# An antibody Fv on the HMA domain-containing protein from Liquorilactobacillus

The binder covers a mixed surface of the target: a loop with small, flexible residues and an acidic side chain, a second short loop carrying a histidine, and the exposed faces of neighbouring helices. It therefore meets backbone, charge and small apolar patches all at once. The target is an HMA domain-containing protein from Liquorilactobacillus, and the sequence shown may be one domain of it. HMA domains are best known for binding metal ions.

Target: MEQEKVVISGMKCSGCVDKVQNSFQKLAGVSDVKVSLADKQAVFNGHASLAELNTALAGTHYHAEKIID

The binder is an antibody Fv with a heavy chain variable domain (HC) and a light chain variable domain (LC). Residues are numbered sequentially along each chain.

Starting design, HC and LC: VH: QVQLVQSGAEVKKPGSSVKVSCKASGGSSRRYYISWVRQAPGQGLEWMGRIDPNKGTTNYAQKFQGRVTITADKSTSTAYMELSSLRSEDTAVYYCARSEYLDDIYSFAFQYWGQGTLVTVSS VL: DIQMTQSPSSVSASVGDRVTITCRASQGIFDRLAWYQQTPGKAPKLLIYAASTLLSGVPSRFSGSGSGTDFTLTISSLQPEDFATYYCQQLLLKPGTFGPGTKVDIK

Here is the predicted structure of the unmutated complex.
């Protein structure tokens, strides 16, 4: 099973978690998205480039900064 | 060499439900989805939904939300698609397809397809 | 949802002809596009993924190009077995939307 972690900027409140999760879950190559406000990160199964992640966040103030691990 | 074998053709009355099976054999241990795609007579391909058989996570097309249920049984390597409240316009060939990442970590496609199951809805 | 269109809807061609089919997405999809061939009575068969990568075992007369919104499938010299319907599919967002298809008929 392949997981990716991504650092997210712009998350200030608990409502941000749901919005980021819903945005990333639109991506066909992504599943099982979990977002942590405390860690400022999302974890998901599958693969997406940083450009694709930010396309999914278009129209929000959230930004995918870096894919880690 | 992955093979997907589907259950046989069915004739259903309007208002009833149908459950089509898709048994997988062979293949890799890589992560994959089983998707369901239908094709009405003389028409194109329409994606209905998918399941991750290991996690049980499903995603459905909005058009079918509330009418379609996709499940999987890991012990038999079989996925199922159940469509309820059937109407005549649900007459179609229903395919299962296995989608997985190919040689590129960002490349994703429906490489393996079942033979199709004709479901006819008529009074 | 991302809408997919294809052009032409059908084409009549002879063996040996060069055939070009186009596919357009309603928004940018990078290279997240696949091409499928379907002969009557059979399931679709994957030809090309990632817009331009030929699946192993697919004849080299098939090629794909494009990125963003505009994509093409080209058959450099049509063979008798290539008379079929061809579908594109976007694979950036759920649902992975298919184009309406292009039928390639014998002239």
């Amino acid at each position: 099973m392949e997981q990716e972690k991504v650092v997210i900027s712009g998350m200030k409140c608990s409502g941000c978690v749901d919005k980021v999760q819903n945005s990333f879950q639109k991506l066909a190559g992504v599943s099982d998205v979990k977002v942590s406000l405390a860690d400022k990160q999302a974890v998901f199964n599958g693969h997406a480039s940083l450009a694709e992640l930010n396309t999914a966040l278009a129209g929000t103030h959230y930004h995918a900064e870096k894919i880690i691990d | 060499q992955v093979q997907l074998v589907q259950s046989g053709a069915e004739v259903k009355k309007p208002g009833s439900s149908v459950k089509v099976s898709c048994k997988a054999s062979g293949g890799s241990s890589r992560r994959y989805y089983i998707s369901w795609v239908r094709q009405a007579p003389g028409q194109g391909l329409e994606w209905m939904g998918r399941i991750d058989p290991n996690k049980g996570t499903t995603n459905y097309a909005q058009k079918f939300q509330g009418r379609v249920t996709i499940t999987a049984d890991k012990s038999t390597s079989t996925a199922y698609m159940e469509l309820s409240s059937l109407r005549s316009e649900d007459t179609a060939v229903y395919y299962c397809a296995r989608s997985e990442y190919l040689d590129d970590i960002y490349s994703f496609a429906f490489q393996y397809w079942g033979q199709g199951t004709l479901v006819t809805v008529s009074s | 949802d991302i809408q997919m269109t294809q052009s032409p809807s059908s084409v009549s061609a002879s063996v040996g002809d060069r055939v070009t089919i186009t596919c357009r997405a309603s928004q940018g999809i990078f290279d997240r596009l696949a091409w499928y061939q379907q002969t009557p009575g059979k399931a679709p068969k994957l030809l090309i993924y990632a817009a331009s990568t030929l699946l192993s075992g697919v004849p080299s007369r098939f090629s794909g190009s494009g990125s963003g919104t505009d994509f093409t499938l080209t058959i450099s010299s049509l063979q008798p077995e290539d008379f079929a319907t061809y579908y594109c599919q976007q694979l950036l967002l759920k649902p992975g939307t298919f184009g309406p298809g292009t039928k390639v008929d014998i002239k």

No laboratory affinity measurement supports what follows; structures and binding outcomes alike are computed predictions.

In the starting model, the first loop (Leu27 to Asp32) lies between the chains. HC Arg50 hydrogen-bonds to the backbone of Ala28 and Val30, and HC Tyr33 reaches Ser31. HC Asp52 sits near target Asp32, a pairing of like charges, while HC Thr57 hydrogen-bonds to that same Asp32. HC Tyr101 and Tyr106 cover the second loop around His47. On the light chain, Phe30 rests on Ala51, Glu52 and Thr55, Arg32 forms a salt bridge with Glu52, and Leu92, Leu93 and Lys94 line Lys26 to Ala28.

Each mutant below is compared with the reference, the best design so far, which begins as the starting design.

## HC Y101I

Swap in Y101I and the binder is predicted to end up binding just like the reference, which stays in place. HC Tyr101, in CDR-H3, hydrogen-bonds to the backbone of target Gly29 and His47 and packs against Gly29, Gly46 and His47. Ile101 gives all of this up and rests on Met1 instead. An apolar contact at Met1 may partly compensate, but the contacts alone do not explain so even a result.

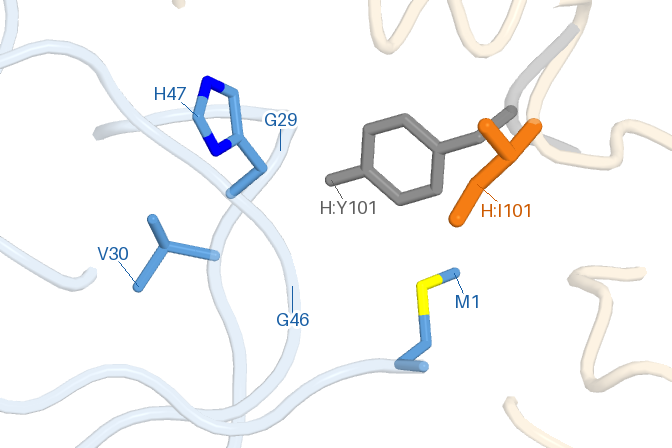
HC Y101I near target Met1, Gly29, Val30, Gly46 and His47, with the old side chain gray, the new one orange and the target's residues blue. Throughout, dashed lines are the polar contacts of just the one model drawn; a bond that most other predictions lack is treated as absent in the text.

## LC K94L

The binder bearing K94L is predicted to engage the target more tightly than the reference does, and it becomes the new reference. LC Lys94, in CDR-L3, uses its side chain to hydrogen-bond to the backbone of Gln25, Leu27 and Val30. Leu94 cannot, yet it still packs on Ala28, and its own backbone keeps the hydrogen bond with Lys26. Several heavy-chain contacts also drop out, so the contact list does not account for the gain. One inference is that an uncharged, apolar side chain suits the small apolar surface of Ala28.

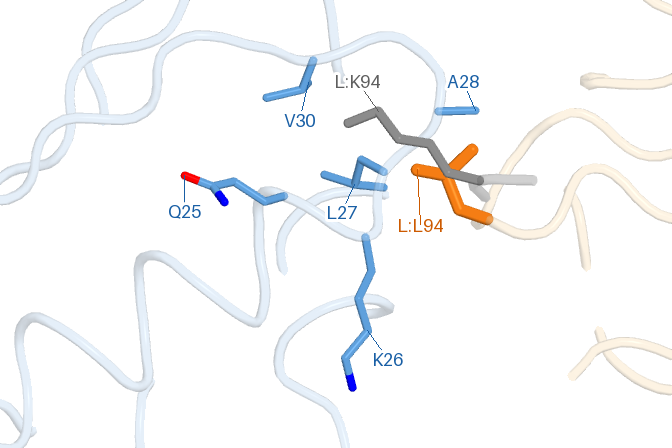
LC K94L beside target Gln25, Lys26, Leu27, Ala28 and Val30.

## HC Y33L/Y101R

The Y33L/Y101R mutant is thought to leave this binder just as able to bind the target, so the reference is unchanged. In the reference, HC Tyr33 (CDR-H1) only grazes Ala28, Val30 and Ser31, and Leu33 makes no lasting contact. HC Tyr101 has its hydrogen bond to the Gly29 backbone; Arg101 turns to Glu2 and forms a salt bridge. That opposite-charge pairing plausibly offsets what is lost, though the two mutations are not tested apart.

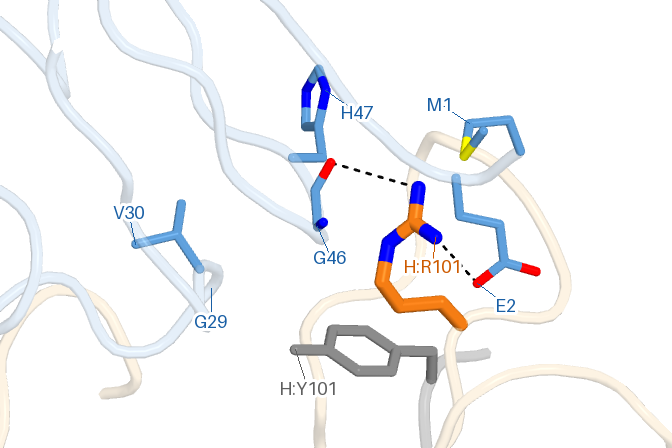
HC Y101R, from the Y33L/Y101R mutant, with target Met1, Glu2, Gly29, Val30, Gly46 and His47.

## LC F30I

Given F30I, the model would expect binding that is diminished, and the reference stays. LC Phe30, in CDR-L1, packs on target Ala51 and Glu52. Ile30 touches the same two residues, and HC Tyr101 and Tyr106 even pick up contacts around the second loop. The contact list therefore does not show the cost. Since this mutation stands alone, the loss does belong to position 30, perhaps because isoleucine is smaller and lacks an aromatic ring.

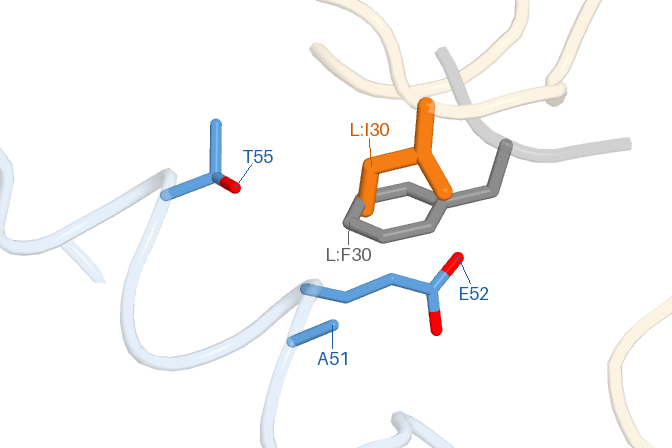
LC F30I against target Ala51, Glu52 and Thr55.

## HC Y33G/LC L92N

It is HC Y33G/LC L92N whose consequences for binding are reported here: predicted binding worsens greatly, and the reference is kept. HC Tyr33 contributes only light touches, whereas LC Leu92, in CDR-L3, packs on Glu52 while its backbone hydrogen-bonds with Ala28. The model cannot place the mutant reliably, so its new contacts are unknown. Both changes remove side-chain bulk, and asparagine also puts a polar group where an apolar one was. Either could contribute; the pair does not say which matters more.

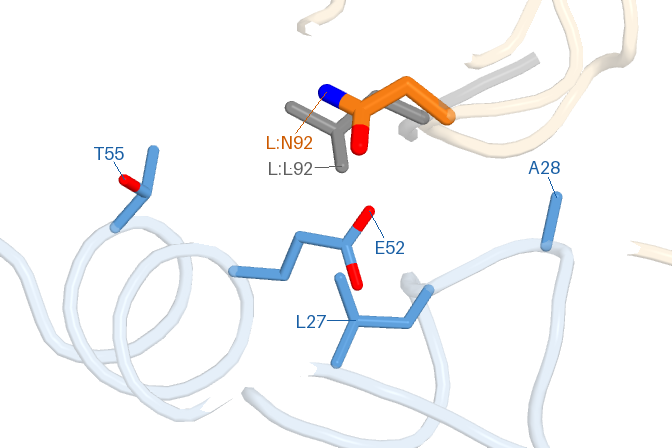
LC L92N, from the HC Y33G/LC L92N mutant, around target Leu27, Ala28, Glu52 and Thr55.

## HC F108E

Swap in F108E and the binder is predicted to end up binding just like the reference, which is not replaced. HC Phe108, in CDR-H3, lightly touches target Ala28 and Gly29. Glu108 packs on the same two residues somewhat more fully. Trading an aromatic ring for a negative charge changes little here, which suggests that this spot does not depend strongly on either.

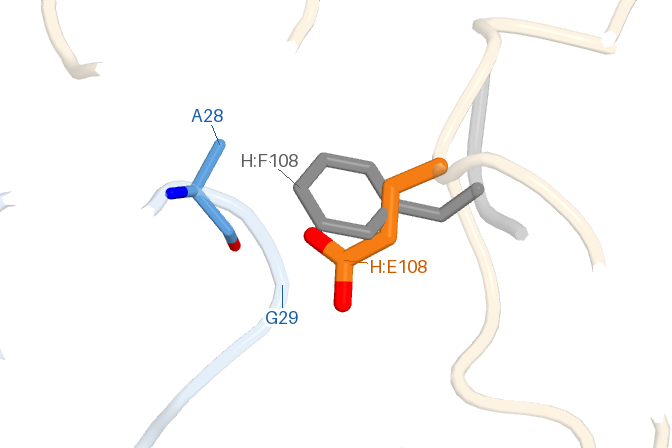
HC F108E next to target Ala28 and Gly29.

## HC Y33H/LC L92F

The binder bearing HC Y33H/LC L92F is predicted to engage the target more tightly than the reference does, and both mutations are carried forward. HC His33 loses the faint contacts of Tyr33. LC Phe92 keeps the backbone hydrogen bond with Ala28 and the packing on Glu52, and adds Leu27 and Thr55. LC Phe30 also reaches Thr55 now. The larger aromatic side chain at LC 92 is a likely source of the gain, but the two changes are not separated.

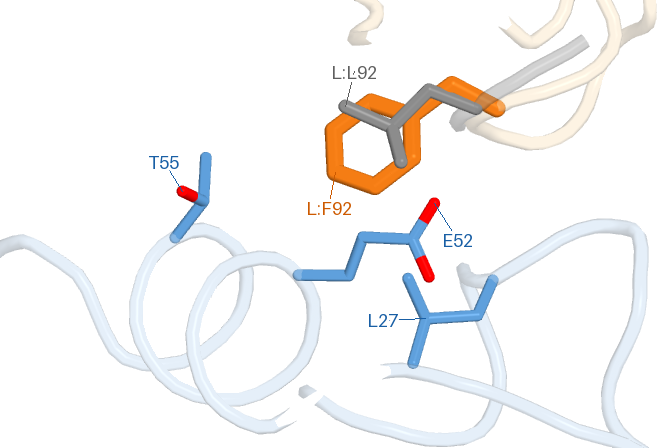
LC L92F, from the HC Y33H/LC L92F mutant, facing target Leu27, Glu52 and Thr55.

## LC R32H/L93E

The R32H/L93E mutant is thought to leave this binder far less able to bind the target, so the reference stands. LC Arg32 holds a salt bridge with Glu52 and hydrogen-bonds to the backbone of His47, while LC Leu93 packs on Lys26 and Leu27. No trustworthy placement of the mutant is available. Histidine carries a weaker positive charge than arginine, and glutamate replaces an apolar side chain with a charged one, so both losses are plausible causes that remain entangled.

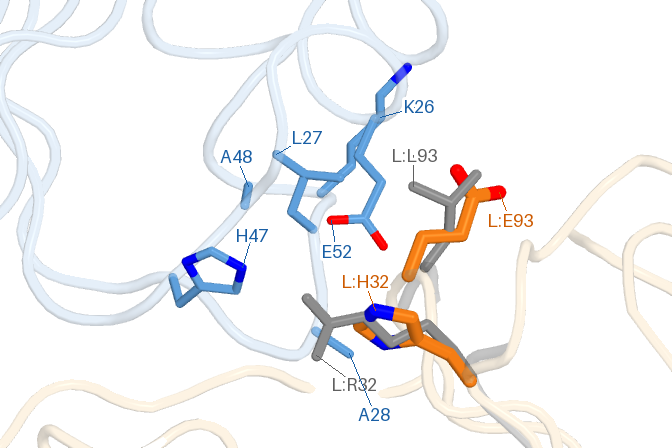
LC R32H/L93E laid onto the earlier design's pose, with target Lys26, Leu27, Ala28, His47, Ala48 and Glu52.

## HC R31K

Given R31K, the model would expect binding that is unaltered, and the reference remains. HC Arg31, in CDR-H1, forms a salt bridge with target Glu2. Lys31 packs on Glu2 and takes its salt bridge with Asp32 instead. The positive charge is preserved and still finds an acidic partner, which probably explains the even result.

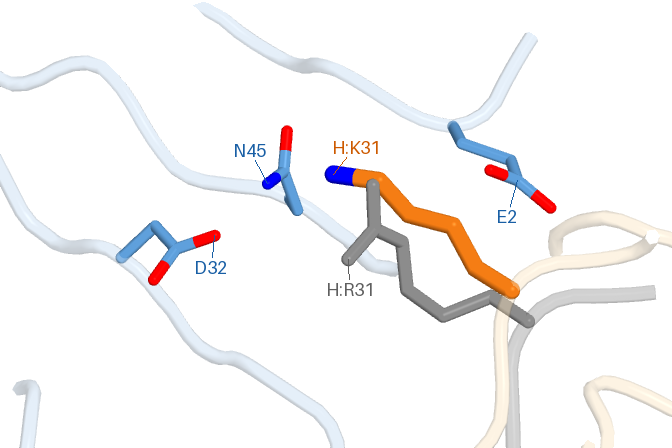
HC R31K with target Glu2, Asp32 and Asn45.

## LC L91Y/L94F

It is L91Y/L94F whose consequences for binding are reported here: predicted binding worsens greatly, and the reference is retained. LC Tyr91 grazes Ala28 just as Leu91 does. LC Phe94 keeps the backbone hydrogen bond with Lys26 and packs on Lys26, Leu27 and Ala28, more than Leu94 manages. Elsewhere, HC Tyr106 moves its packing from His47 to Gly29. The listed contacts do not explain so large a loss. Added bulk in CDR-L3 may be poorly tolerated, but neither mutation can be blamed alone.

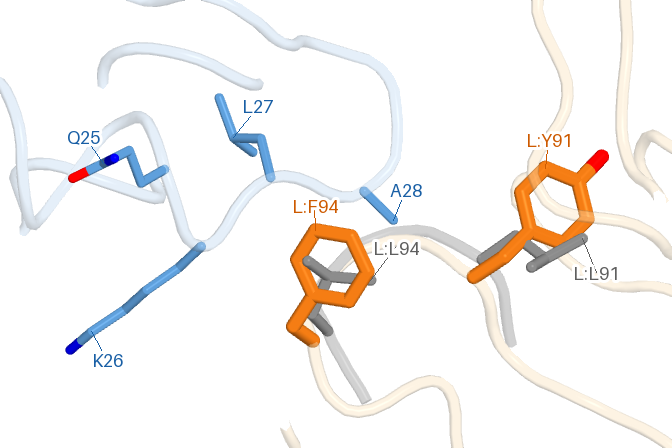
LC L91Y/L94F beside target Gln25, Lys26, Leu27 and Ala28.

## HC Y106V/LC F30Y

Swap in HC Y106V/LC F30Y and the binder is predicted to end up a weaker binder; the reference does not change. HC Val106 still packs on His47, as Tyr106 does. LC Tyr30 keeps the packing of Phe30 on Ala51, Glu52 and Thr55 and adds hydrogen bonds to the Ala51 backbone and to Thr55. The contacts would not foretell a loss. Valine's smaller, non-aromatic side chain may cover His47 less well, but the pair leaves this open.

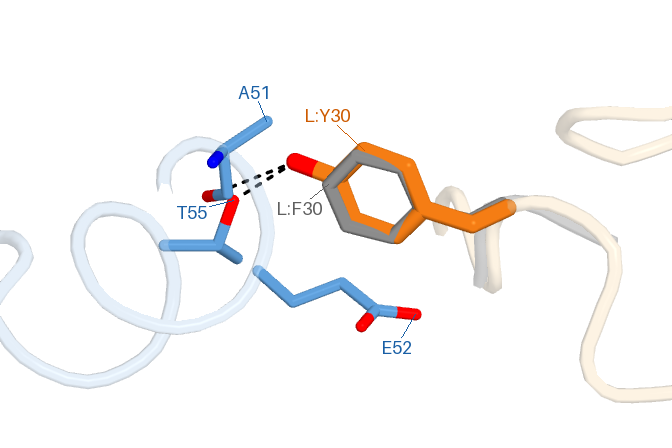
LC F30Y, from the HC Y106V/LC F30Y mutant, on target Ala51, Glu52 and Thr55.

## HC Y101R/LC F30K

The binder bearing HC Y101R/LC F30K is predicted to engage the target far less tightly than the reference does, and the reference is kept. HC Tyr101 only brushes Gly29 and Gly46 in this reference, while LC Phe30 packs on Ala51, Glu52 and Thr55. The mutant's placement is too uncertain to read contacts from. HC Y101R is also part of the earlier neutral pair with Y33L, so suspicion falls more on replacing apolar Phe30 with a charged lysine, though this is not isolated.

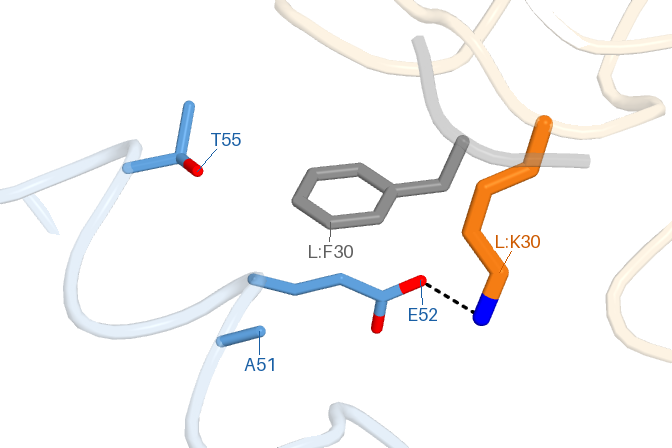
LC F30K, from the HC Y101R/LC F30K mutant, by target Ala51, Glu52 and Thr55.

## HC H33F/D52T

The H33F/D52T mutant is thought to leave this binder better able to bind the target, and it becomes the reference. HC His33 has no lasting contact, whereas Phe33 packs on Ser31. HC Asp52 (CDR-H2) sits near target Asp32 with the same negative charge; Thr52 is neutral and lightly touches Ser31 and Asp32. LC Arg32 loses its hydrogen bond to the His47 backbone, evidently a bearable cost. Relief of like-charge repulsion and the new aromatic contact are both reasonable explanations, with their shares unknown.

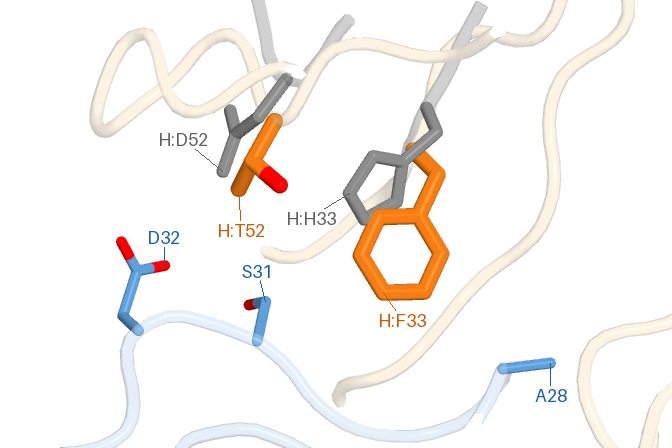
HC H33F/D52T near target Ala28, Ser31 and Asp32.

## HC D104P/LC F30H

Given HC D104P/LC F30H, the model would expect binding that is unaltered, so the reference stays. HC Asp104, in CDR-H3, packs on His47, and Pro104 loses that contact. LC His30 keeps the packing of Phe30 on Ala51, Glu52 and Thr55 and adds a hydrogen bond to Thr55. Histidine is also an aromatic side chain, which may be why it can stand in here.

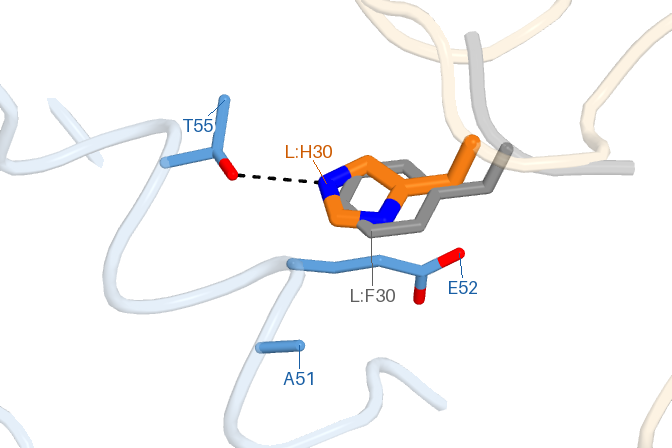
LC F30H, from the HC D104P/LC F30H mutant, over target Ala51, Glu52 and Thr55.

## HC T57R/LC F30N

It is HC T57R/LC F30N whose consequences for binding are reported here: predicted binding worsens greatly, and the reference is not replaced. HC Thr57 hydrogen-bonds to Asp32; Arg57 forms a salt bridge with it, while HC Lys55 loses its own packing there. LC Asn30 keeps only a hydrogen bond to Thr55 and gives up the packing on Ala51 and Glu52. Losing that packing is a likely contributor, though the two mutations come together.

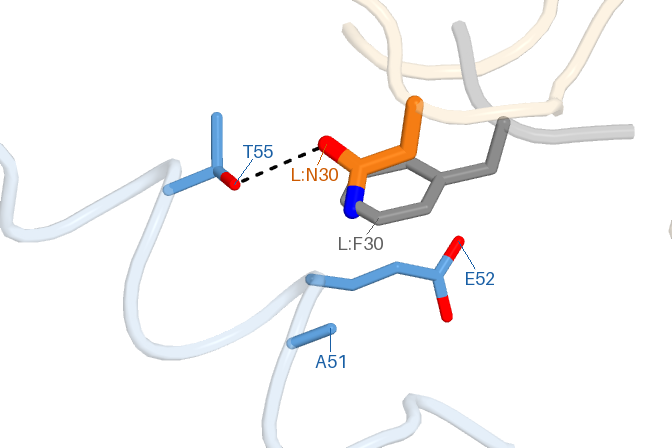
LC F30N, from the HC T57R/LC F30N mutant, at target Ala51, Glu52 and Thr55.

## The best design

The best design is the reference set by HC H33F/D52T. Relative to the start it carries HC Y33F and D52T with LC L92F and K94L, and it is predicted to bind far better.

Best design, HC and LC: VH: QVQLVQSGAEVKKPGSSVKVSCKASGGSSRRYFISWVRQAPGQGLEWMGRITPNKGTTNYAQKFQGRVTITADKSTSTAYMELSSLRSEDTAVYYCARSEYLDDIYSFAFQYWGQGTLVTVSS VL: DIQMTQSPSSVSASVGDRVTITCRASQGIFDRLAWYQQTPGKAPKLLIYAASTLLSGVPSRFSGSGSGTDFTLTISSLQPEDFATYYCQQLFLLPGTFGPGTKVDIK

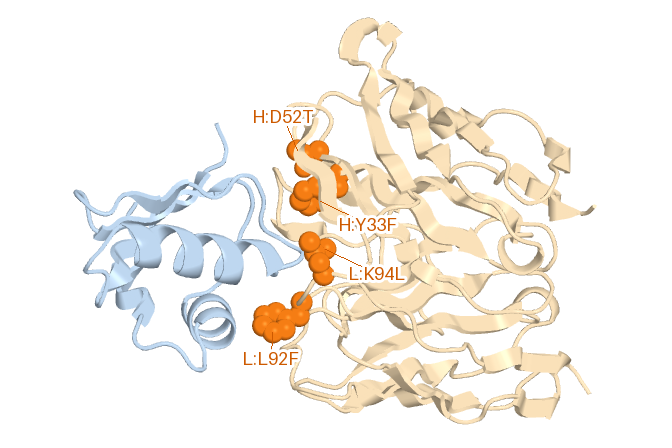
The whole complex, target pale blue and binder pale orange, with the side chains that differ from the start as orange spheres.

## What this target wants from a binder

The predictions favor a light chain that sets apolar side chains against the helix surface and the start of the first loop. At LC 30, phenylalanine over Ala51, Glu52 and Thr55 is the safest choice: isoleucine alone is worse, and lysine and asparagine each appear in much weaker pairs. Histidine is tolerated alongside another change, and tyrosine remains unclear. At LC 92, a large aromatic side chain is favored and asparagine looks risky, although HC 33 changes each time too. At LC 94, leucine beats lysine on its own, but phenylalanine comes with a large loss when paired with L91Y, so more bulk is not automatically better. LC Arg32 and Leu93 are best left alone, as changing both is costly.

On the heavy chain, Arg50 holds the first loop's backbone throughout the models described and is never varied. Phenylalanine at HC 33 and a neutral threonine at HC 52 are favored as a pair; avoiding a negative charge beside Asp32 is sensible chemistry, but not proven separately. A positive charge at HC 31 suits the acidic residues nearby, with lysine and arginine equivalent. HC 101 and 108 look permissive, so they promise less than the light-chain contacts. HC Thr57 and Tyr106 are prudent to keep, since their replacements appear only in weaker pairs.

The broader lesson is that counting contacts is not enough. Several mutants keep or gain contacts and are still predicted to bind less well, so the character of the side chain deserves as much attention as the number of residues it touches.